# Edits to a minibinder against a DUF2769 domain-containing protein

Target, a DUF2769 domain-containing protein from Methanobacteriaceae: MNKEKFEIPYIKENIIRCLCPTCPVQENSTCAKEKMMNFQELLQSEDDPKPEDYPGMYCANGKAECEDIETEKNCLCNECMVYKEFGLENAKPDFLYCSDGKAMKK

Starting design, a 94-residue minibinder: SRMERLRRERKRVSLDLAVLVIQLEMEFYRVLIEKPDRAEELVRQIREALREAQRIEEDLLRMEREGRLSDEFFERQRERIRRVRERLREIRRQ

A model of the two together, with the target as the first chain:
């Protein structure tokens, strides 16, 4: 039986507030850099980017497709307002969603 | 070869710089949403960081045009990029 997920809307406000694109975990990932280069139309478009095309919001959508991330680096979740607003310190996992998967209720 | 290595390094530095510019532009919008009472000061800091990123790009283009790319030049540009990235992190923490 699947655990209940947190309801974190994949909407432009949360996408903009997400810190994962600036996270040291992804800083040296060529894969994430390439996805970021496609980001520039986000603010002009009425459509949100597809989760697979955006290097962020992993807490909402699941772990990163990019395999060249560095999980030993500093994860920024403790500084993220999306994390705080949705109470993700109470989630499983409570950290490193890019590596460990989306937030689920304990 | 040395030429192939310099071409790879030029490409890598350009990608790092382009990503950093996008991240600074995103920080501008994040500041407006999350820290409106600090926005004027933080936007000024973001603009200063963007101006330095622009100067790095201008220096890359100039040195490439003049045939003066070198390992020493790229090491200096990587250090400049590190400083801009550190400034972005500092802005985020305010």
């Amino acid at each position: 039986m699947n655990k209940e997920k947190f309801e974190i809307p994949y909407i432009k406000e949360n996408i903009i507030r997400c810190l994962c694109p600036t996270c040291p975990v992804q800083e040296n990932s060529t894969c994430a850099k390439e996805k970021m280069m496609n980001f520039q139309e986000l603010l002009q478009s009425e459509d949100d980017p597809k989760p697979e095309d955006y290097p962020g919001m992993y807490c909402a959508n699941g772990k990163a497709e990019c395999e060249d991330i560095e999980t030993e680096k500093n994860c920024l979740c403790n500084e993220c307002m999306v994390y705080k607003e949705f109470g993700l310190e109470n989630a499983k996992p409570d950290f490193l969603y890019c590596s460990d998967g989306k937030a689920m209720k304990k | 070869s040395r030429m192939e290595r310099l071409r790879r390094e030029r490409k890598r530095v350009s990608l790092d710089l382009a990503v950093l510019v996008i991240q600074l532009e995103m920080e501008f919008y994040r500041v407006l949403i999350e820290k409106p009472d600090r926005a004027e000061e933080l936007v000024r800091q973001i603009r200063e960081a963007l101006r330095e990123a622009q100067r790095i790009e201008e220096d890359l283009l100039r040195m490439e045009r003049e045939g003066r790319l070198s390992d020493e030049f790229f090491e200096r540009q990587r250090e400049r990029i590190r400083r801009v990235r550190e400034r972005l992190r500092e802005i985020r923490r305010q």

The binder's first helix lay across a largely hydrophobic target surface formed by I16, M36, M37 and F39, with K33 toward one end and R17 toward the other. Its third helix reached target L19 and E27. None of these binders was made or assayed, so all structures and effects on binding are predictions. Each mutant was compared with the reference, the best design up to that point.

## R12E

R12E was predicted to boost binding and became the reference. Neither arginine nor glutamate at this first-helix position touched the target consistently, so the contacts did not explain the gain. The charge reversal may have acted on overall electrostatics or on the helix itself.

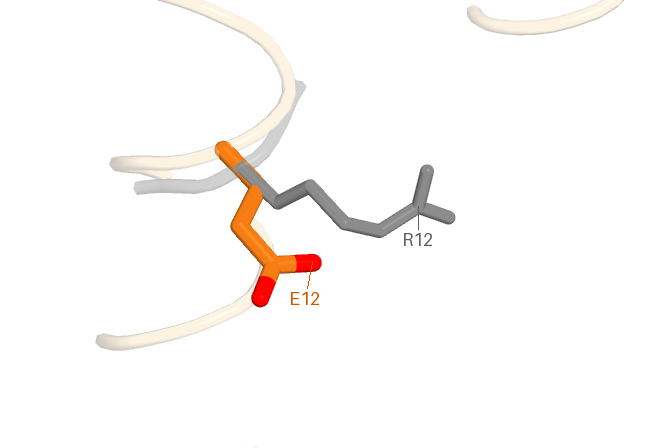
R12E, with no target residue near enough to draw; close-ups show old side chains in gray, new ones in orange and target residues in blue. In every panel, a dashed line is a polar contact in that particular model; some don't hold up in repeat predictions, and the text doesn't count them.

## Q23W

The Q23W mutant ranked level with the reference and was not kept. Like glutamine, tryptophan hydrogen-bonded to the backbone of target P21 and lay against target T22. It added packing on P21, and binder R30 gained bonds to the target backbone, without a net predicted benefit.

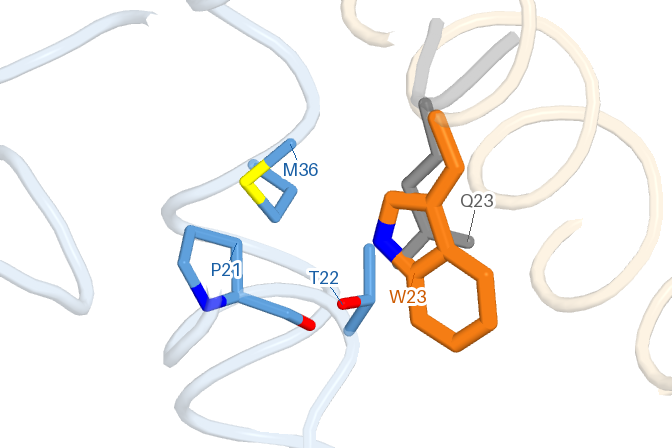
Q23W with target P21, T22 and M36.

## L17A and A18G

Together, L17A and A18G were predicted to strengthen binding, and both were carried forward. Binder position 17 had no steady target contact before or after. Glycine at 18 only grazed target M37, where alanine had rested against it, and binder V19 lost contact with target M36. These losses did not account for the improvement, and neither edit could be credited alone.

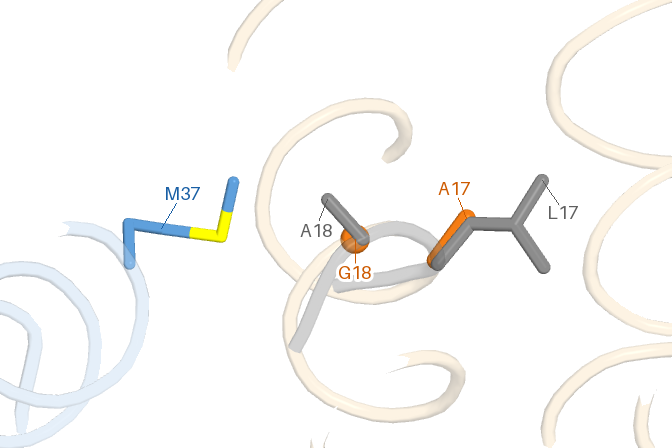
L17A and A18G with target M37.

## V19F and I22F

The mutant combining V19F and I22F ranked far lower. Both original binder side chains had packed against target M37, and neither phenylalanine did: F19 lay on target K33 and M36, and F22 on M36, F39 and Q40. Binder L15 also lost M37, and binder M26 exchanged target F39 for I16. The rings together were probably too bulky for a surface that suited smaller, branched side chains.

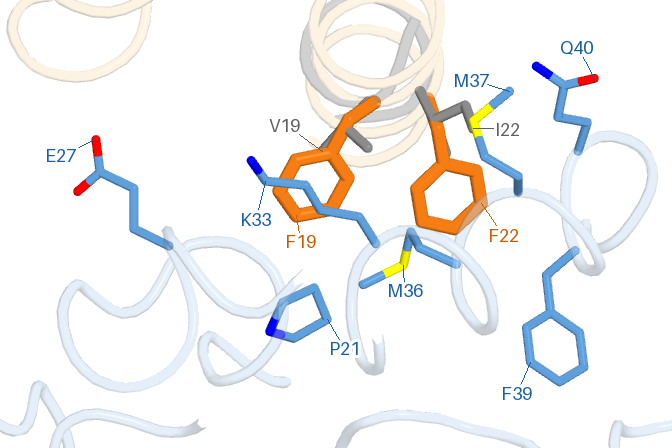
V19F and I22F with target P21, E27, K33, M36, M37, F39 and Q40.

## R30T and R89K

R30T with R89K was predicted to diminish binding sharply. Binder R30 had lain along target R17 and L19, whereas threonine merely brushed I16. On the third helix, lysine failed to keep the salt bridge from binder R89 to target E27. Binder I33 and E34 also lost packing. Both replacements were shorter than arginine and may have lacked reach, but their effects could not be separated.

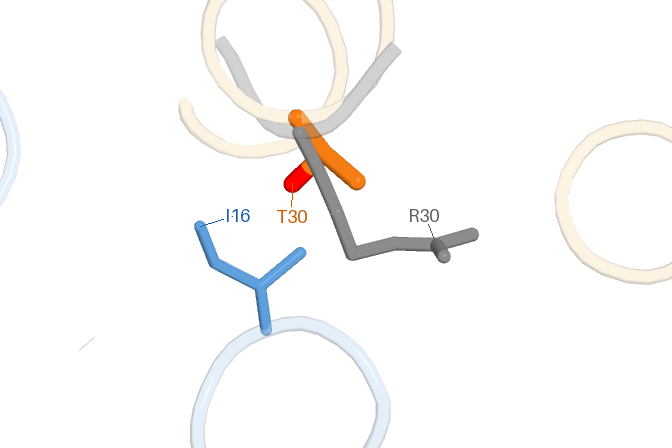
R30T with target I16, the old binder overlaid on the new pose.

## E34K and R92E

The mutant carrying E34K and R92E was predicted to bind much more weakly. Binder K34 still touched target R17 and M81 but placed a positive charge beside that arginine. Binder E92 kept a hydrogen bond to target T22 while losing the packing on L19 and the salt bridge to E79. Each edit thus replaced a complementary charge with an unfavorable one, and either could have contributed.

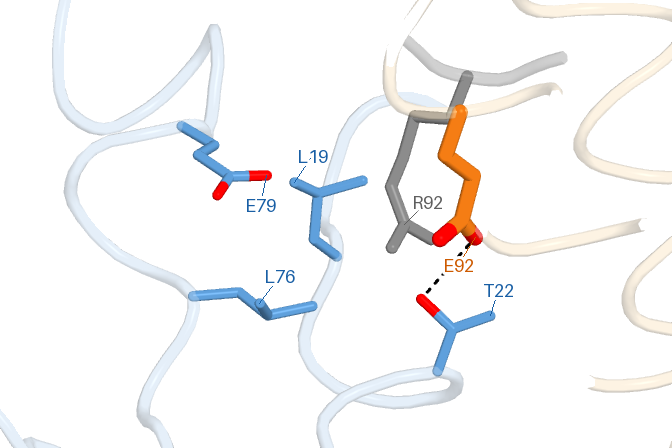
R92E with target L19, T22, L76 and E79.

## R83E

R83E left predicted binding essentially unchanged and was not retained. This third-helix position made no lasting target contact with either side chain. Read alongside R12E, it suggested that adding negative charge away from the interface was not a general benefit.

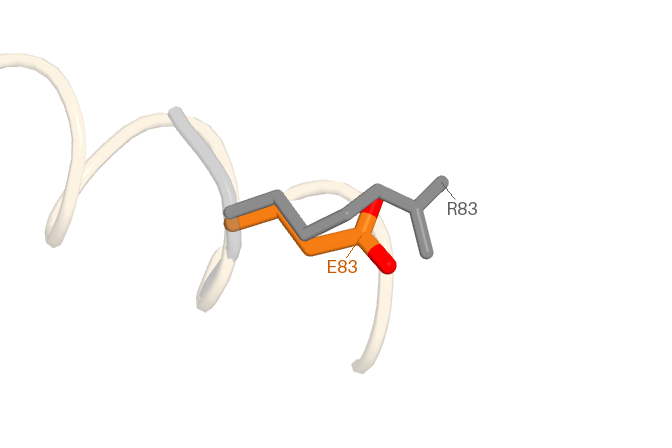
R83E, with no target residue close enough to show.

## E27Q

The binder edit E27Q ranked higher and joined the reference. Neither side chain held a steady target contact, and binder R92 lost its hydrogen bond to target T22, so the contacts offered no explanation. Removing a charge may have subtly altered the surroundings of nearby binder R30, which in this reference bonded to the backbone of target I16, R17 and C18.

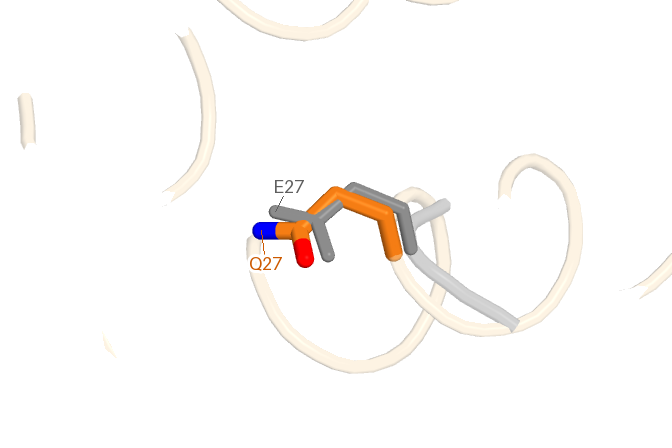
Binder E27Q, with no target residue within drawing distance.

## R30W and I33R

R30W paired with I33R was predicted to weaken binding. The pose shifted, and tryptophan gave up the arginine's backbone bonds to settle against target K12, I15, I16, F39 and P49, bonding to the L43 backbone. Binder R33 left the isoleucine's site on target E13, I16 and R17 and bonded to the Q44 and S45 backbone, near the like charge of K12. Binder E34 lost target R17 and M81. The new contacts apparently did not make up for the old arrangement.

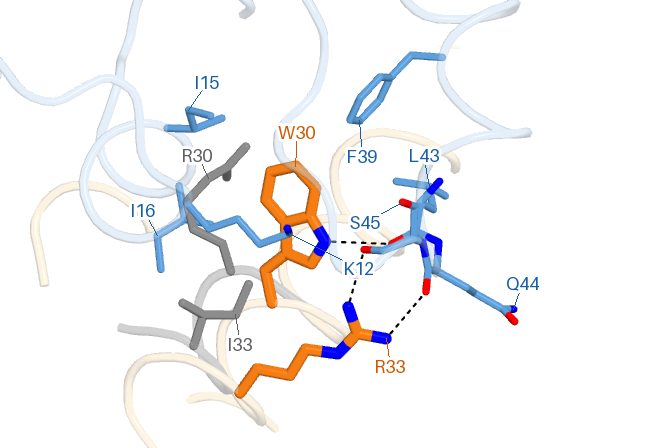
R30W and I33R with target K12, I15, I16, F39, L43, Q44 and S45, the old binder overlaid on the new pose.

## I22T

The I22T mutant was predicted to bind more weakly. Threonine stayed against target M36 and Q40 and added a hydrogen bond to Q40, but lost M37. Binder M26 also lost target L43, and binder R30 lost some backbone bonds. A small polar group was probably a poor substitute for hydrocarbon packed against the target's methionines.

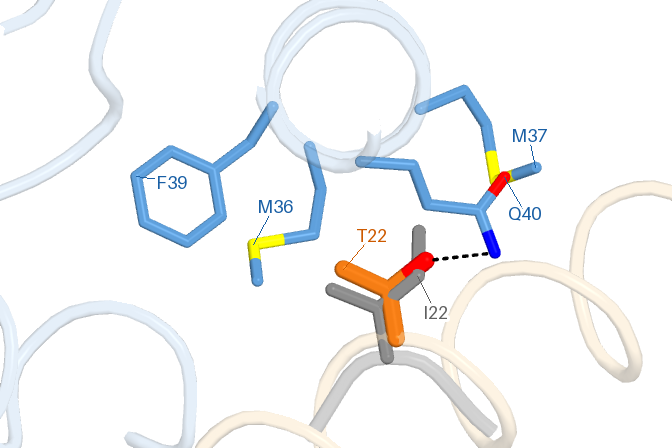
I22T with target M36, M37, F39 and Q40.

## E25S

E25S ranked lower. Binder E25 had hydrogen-bonded to target Q40, and serine, probably too short, made no steady contact. The bonds from binder R30 to the target backbone disappeared too, suggesting that the glutamate helped hold the first helix in place.

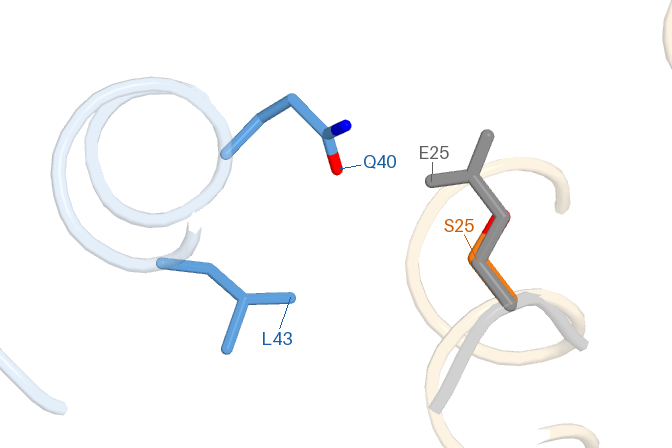
E25S with target Q40 and L43.

## E34S

E34S was predicted to diminish binding. Glutamate had packed against target R17 and M81, while serine scarcely reached R17, and binder R30 lost its bond to that residue's backbone. Both the length and the negative charge of glutamate plausibly suited this position.

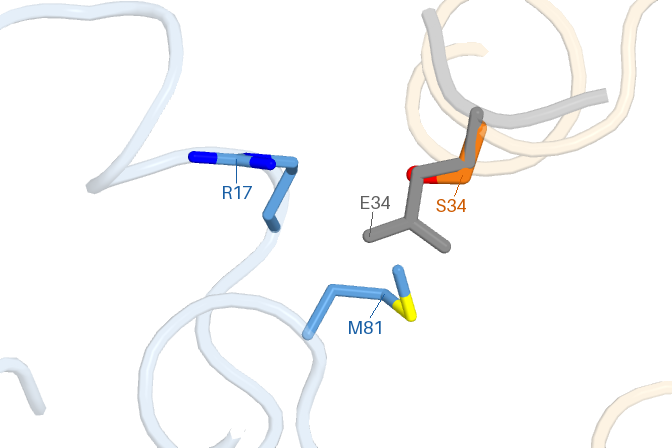
E34S with target R17 and M81.

## L88W

With L88W, the design ranked lower. On the third helix, tryptophan packed against target T22, which leucine had only skimmed, but binder R93 lost its salt bridge to target E79. The larger ring may have gained its local contact at the expense of the helix's placement.

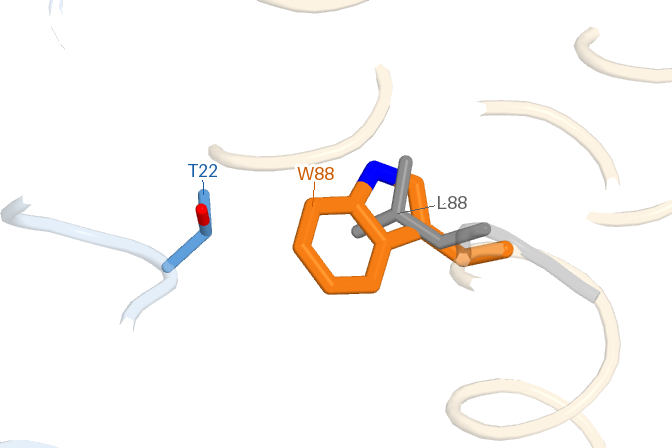
L88W with target T22.

## E25L

E25L was predicted to weaken binding. Like serine, leucine lost the hydrogen bond to target Q40, and binder R30 again lost its backbone bonds. The shared result with small polar and larger nonpolar replacements pointed to a need for a long hydrogen-bonding side chain.

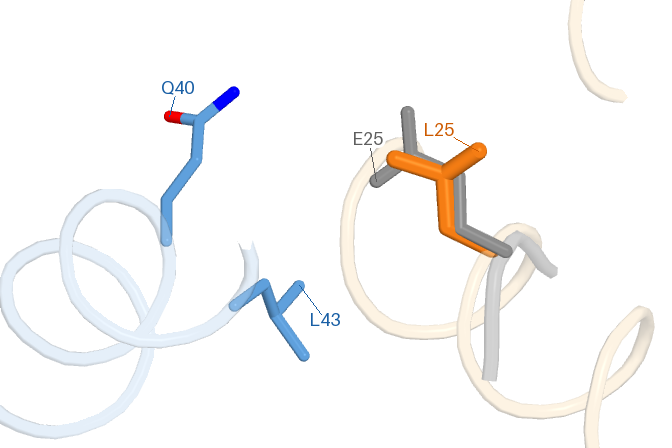
E25L with target Q40 and L43.

## E34K

On its own, E34K ranked far lower. Lysine left target R17 and M81 and formed a salt bridge with target E13, while binder M26 lost target F39 and binder R30 lost some backbone bonds. The penalty exceeded that of serine, consistent with repulsion by R17 adding to the lost packing. This edit alone might have sufficed for the earlier drop with R92E.

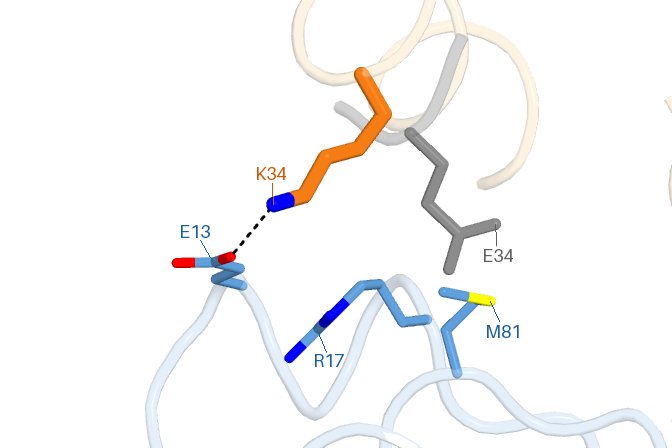
E34K with target E13, R17 and M81.

## R30I

R30I was predicted to diminish binding severely. Isoleucine touched only target I16 and, lacking side-chain hydrogen-bond donors, could not replace arginine's bonds to the backbone of I16, R17 and C18. Packing on target R17 and L19 was lost, as were contacts made by binder I33 and R92. Arginine appeared to anchor this region, in line with the mutants containing threonine or tryptophan here.

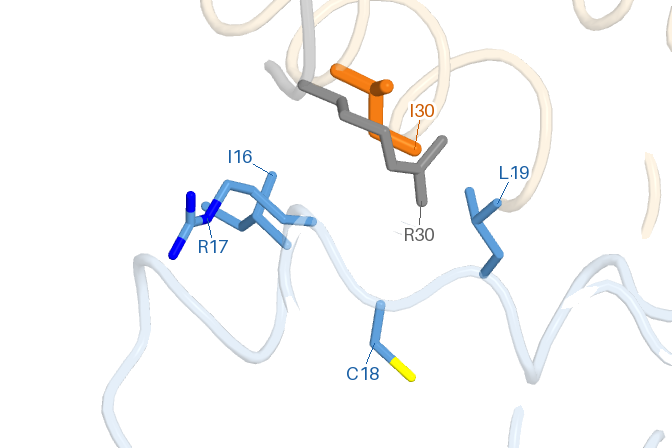
R30I with target I16, R17, C18 and L19.

## M26L

M26L made no appreciable difference to predicted binding and was not adopted. Leucine kept target F39 and traded L43 and Y54 for P21. This hydrophobic site seemed to accept either similarly sized side chain.

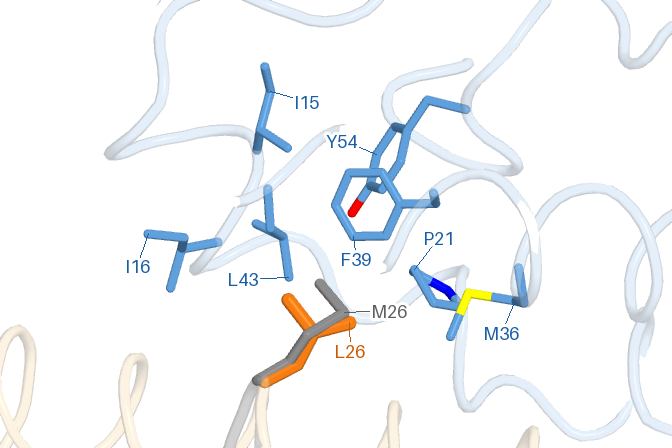
M26L with target I15, I16, P21, M36, F39, L43 and Y54.

## R92K

The R92K mutant was predicted to bind more weakly. Arginine had packed on target L19 and L76 and formed a salt bridge with E79. Lysine kept L19 but moved to R17 and C18, bonding to the C18 backbone, and binder Q23 lost target P21 and T22. Positive charge alone seemed insufficient without arginine's longer reach and broader head group.

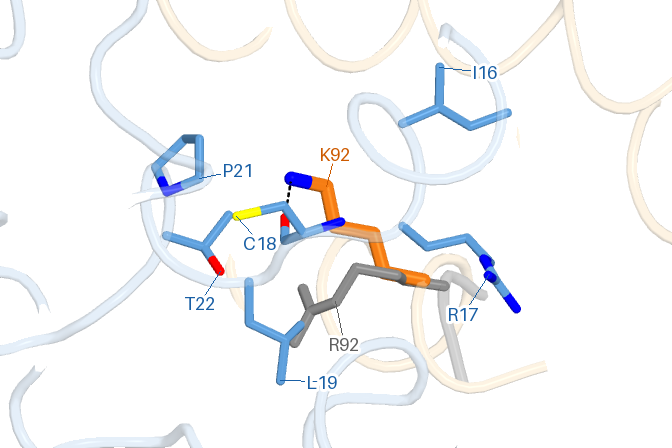
R92K with target I16, R17, C18, L19, P21 and T22, the old binder overlaid on the new pose.

## Final design

The best design carried R12E, L17A, A18G and E27Q: SRMERLRRERKEVSLDAGVLVIQLEMQFYRVLIEKPDRAEELVRQIREALREAQRIEEDLLRMEREGRLSDEFFERQRERIRRVRERLREIRRQ

It ranked far higher than the starting design, and its interface was predicted with confidence. None of the four new side chains made substantial contact with the target, so their benefit was probably indirect.

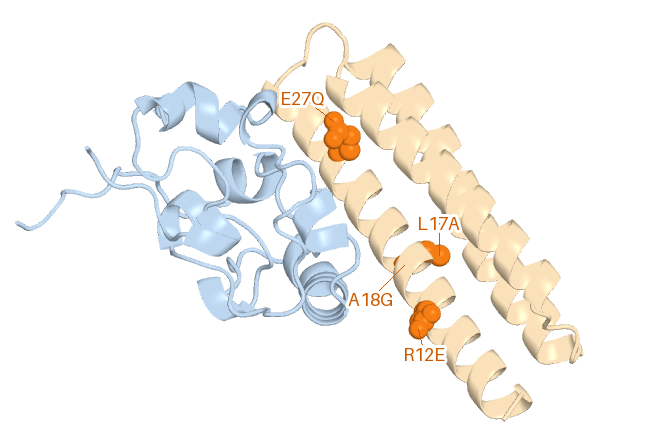
The final complex, with the target in pale blue, the binder in pale orange and side chains differing from the start as orange spheres.

## What the predictions favored

The predictions favored medium-sized aliphatic side chains at binder positions 15, 19 and 22 against target M36 and M37, and methionine or leucine at 26 against F39. Binder Y29 and I33 covered target I16.

Around this core, they favored arginine at 30 for the backbone of target I16 to C18, glutamate at 34 beside target R17, glutamate at 25 for target Q40, and arginine at 92 for target L19, L76 and E79. Binder position 23 bonded to the target P21 backbone as either glutamine or tryptophan. Salt bridges from binder D16, R85 and R93 to target K33, E27 and E79, respectively, completed the interface, although those positions were not varied.

The clearest changes to avoid were replacing binder R30, placing lysine at 34, and introducing phenylalanines at both 19 and 22. Threonine at 22, serine or leucine at 25, serine at 34, tryptophan at 88 and lysine at 92 were also predicted to weaken binding.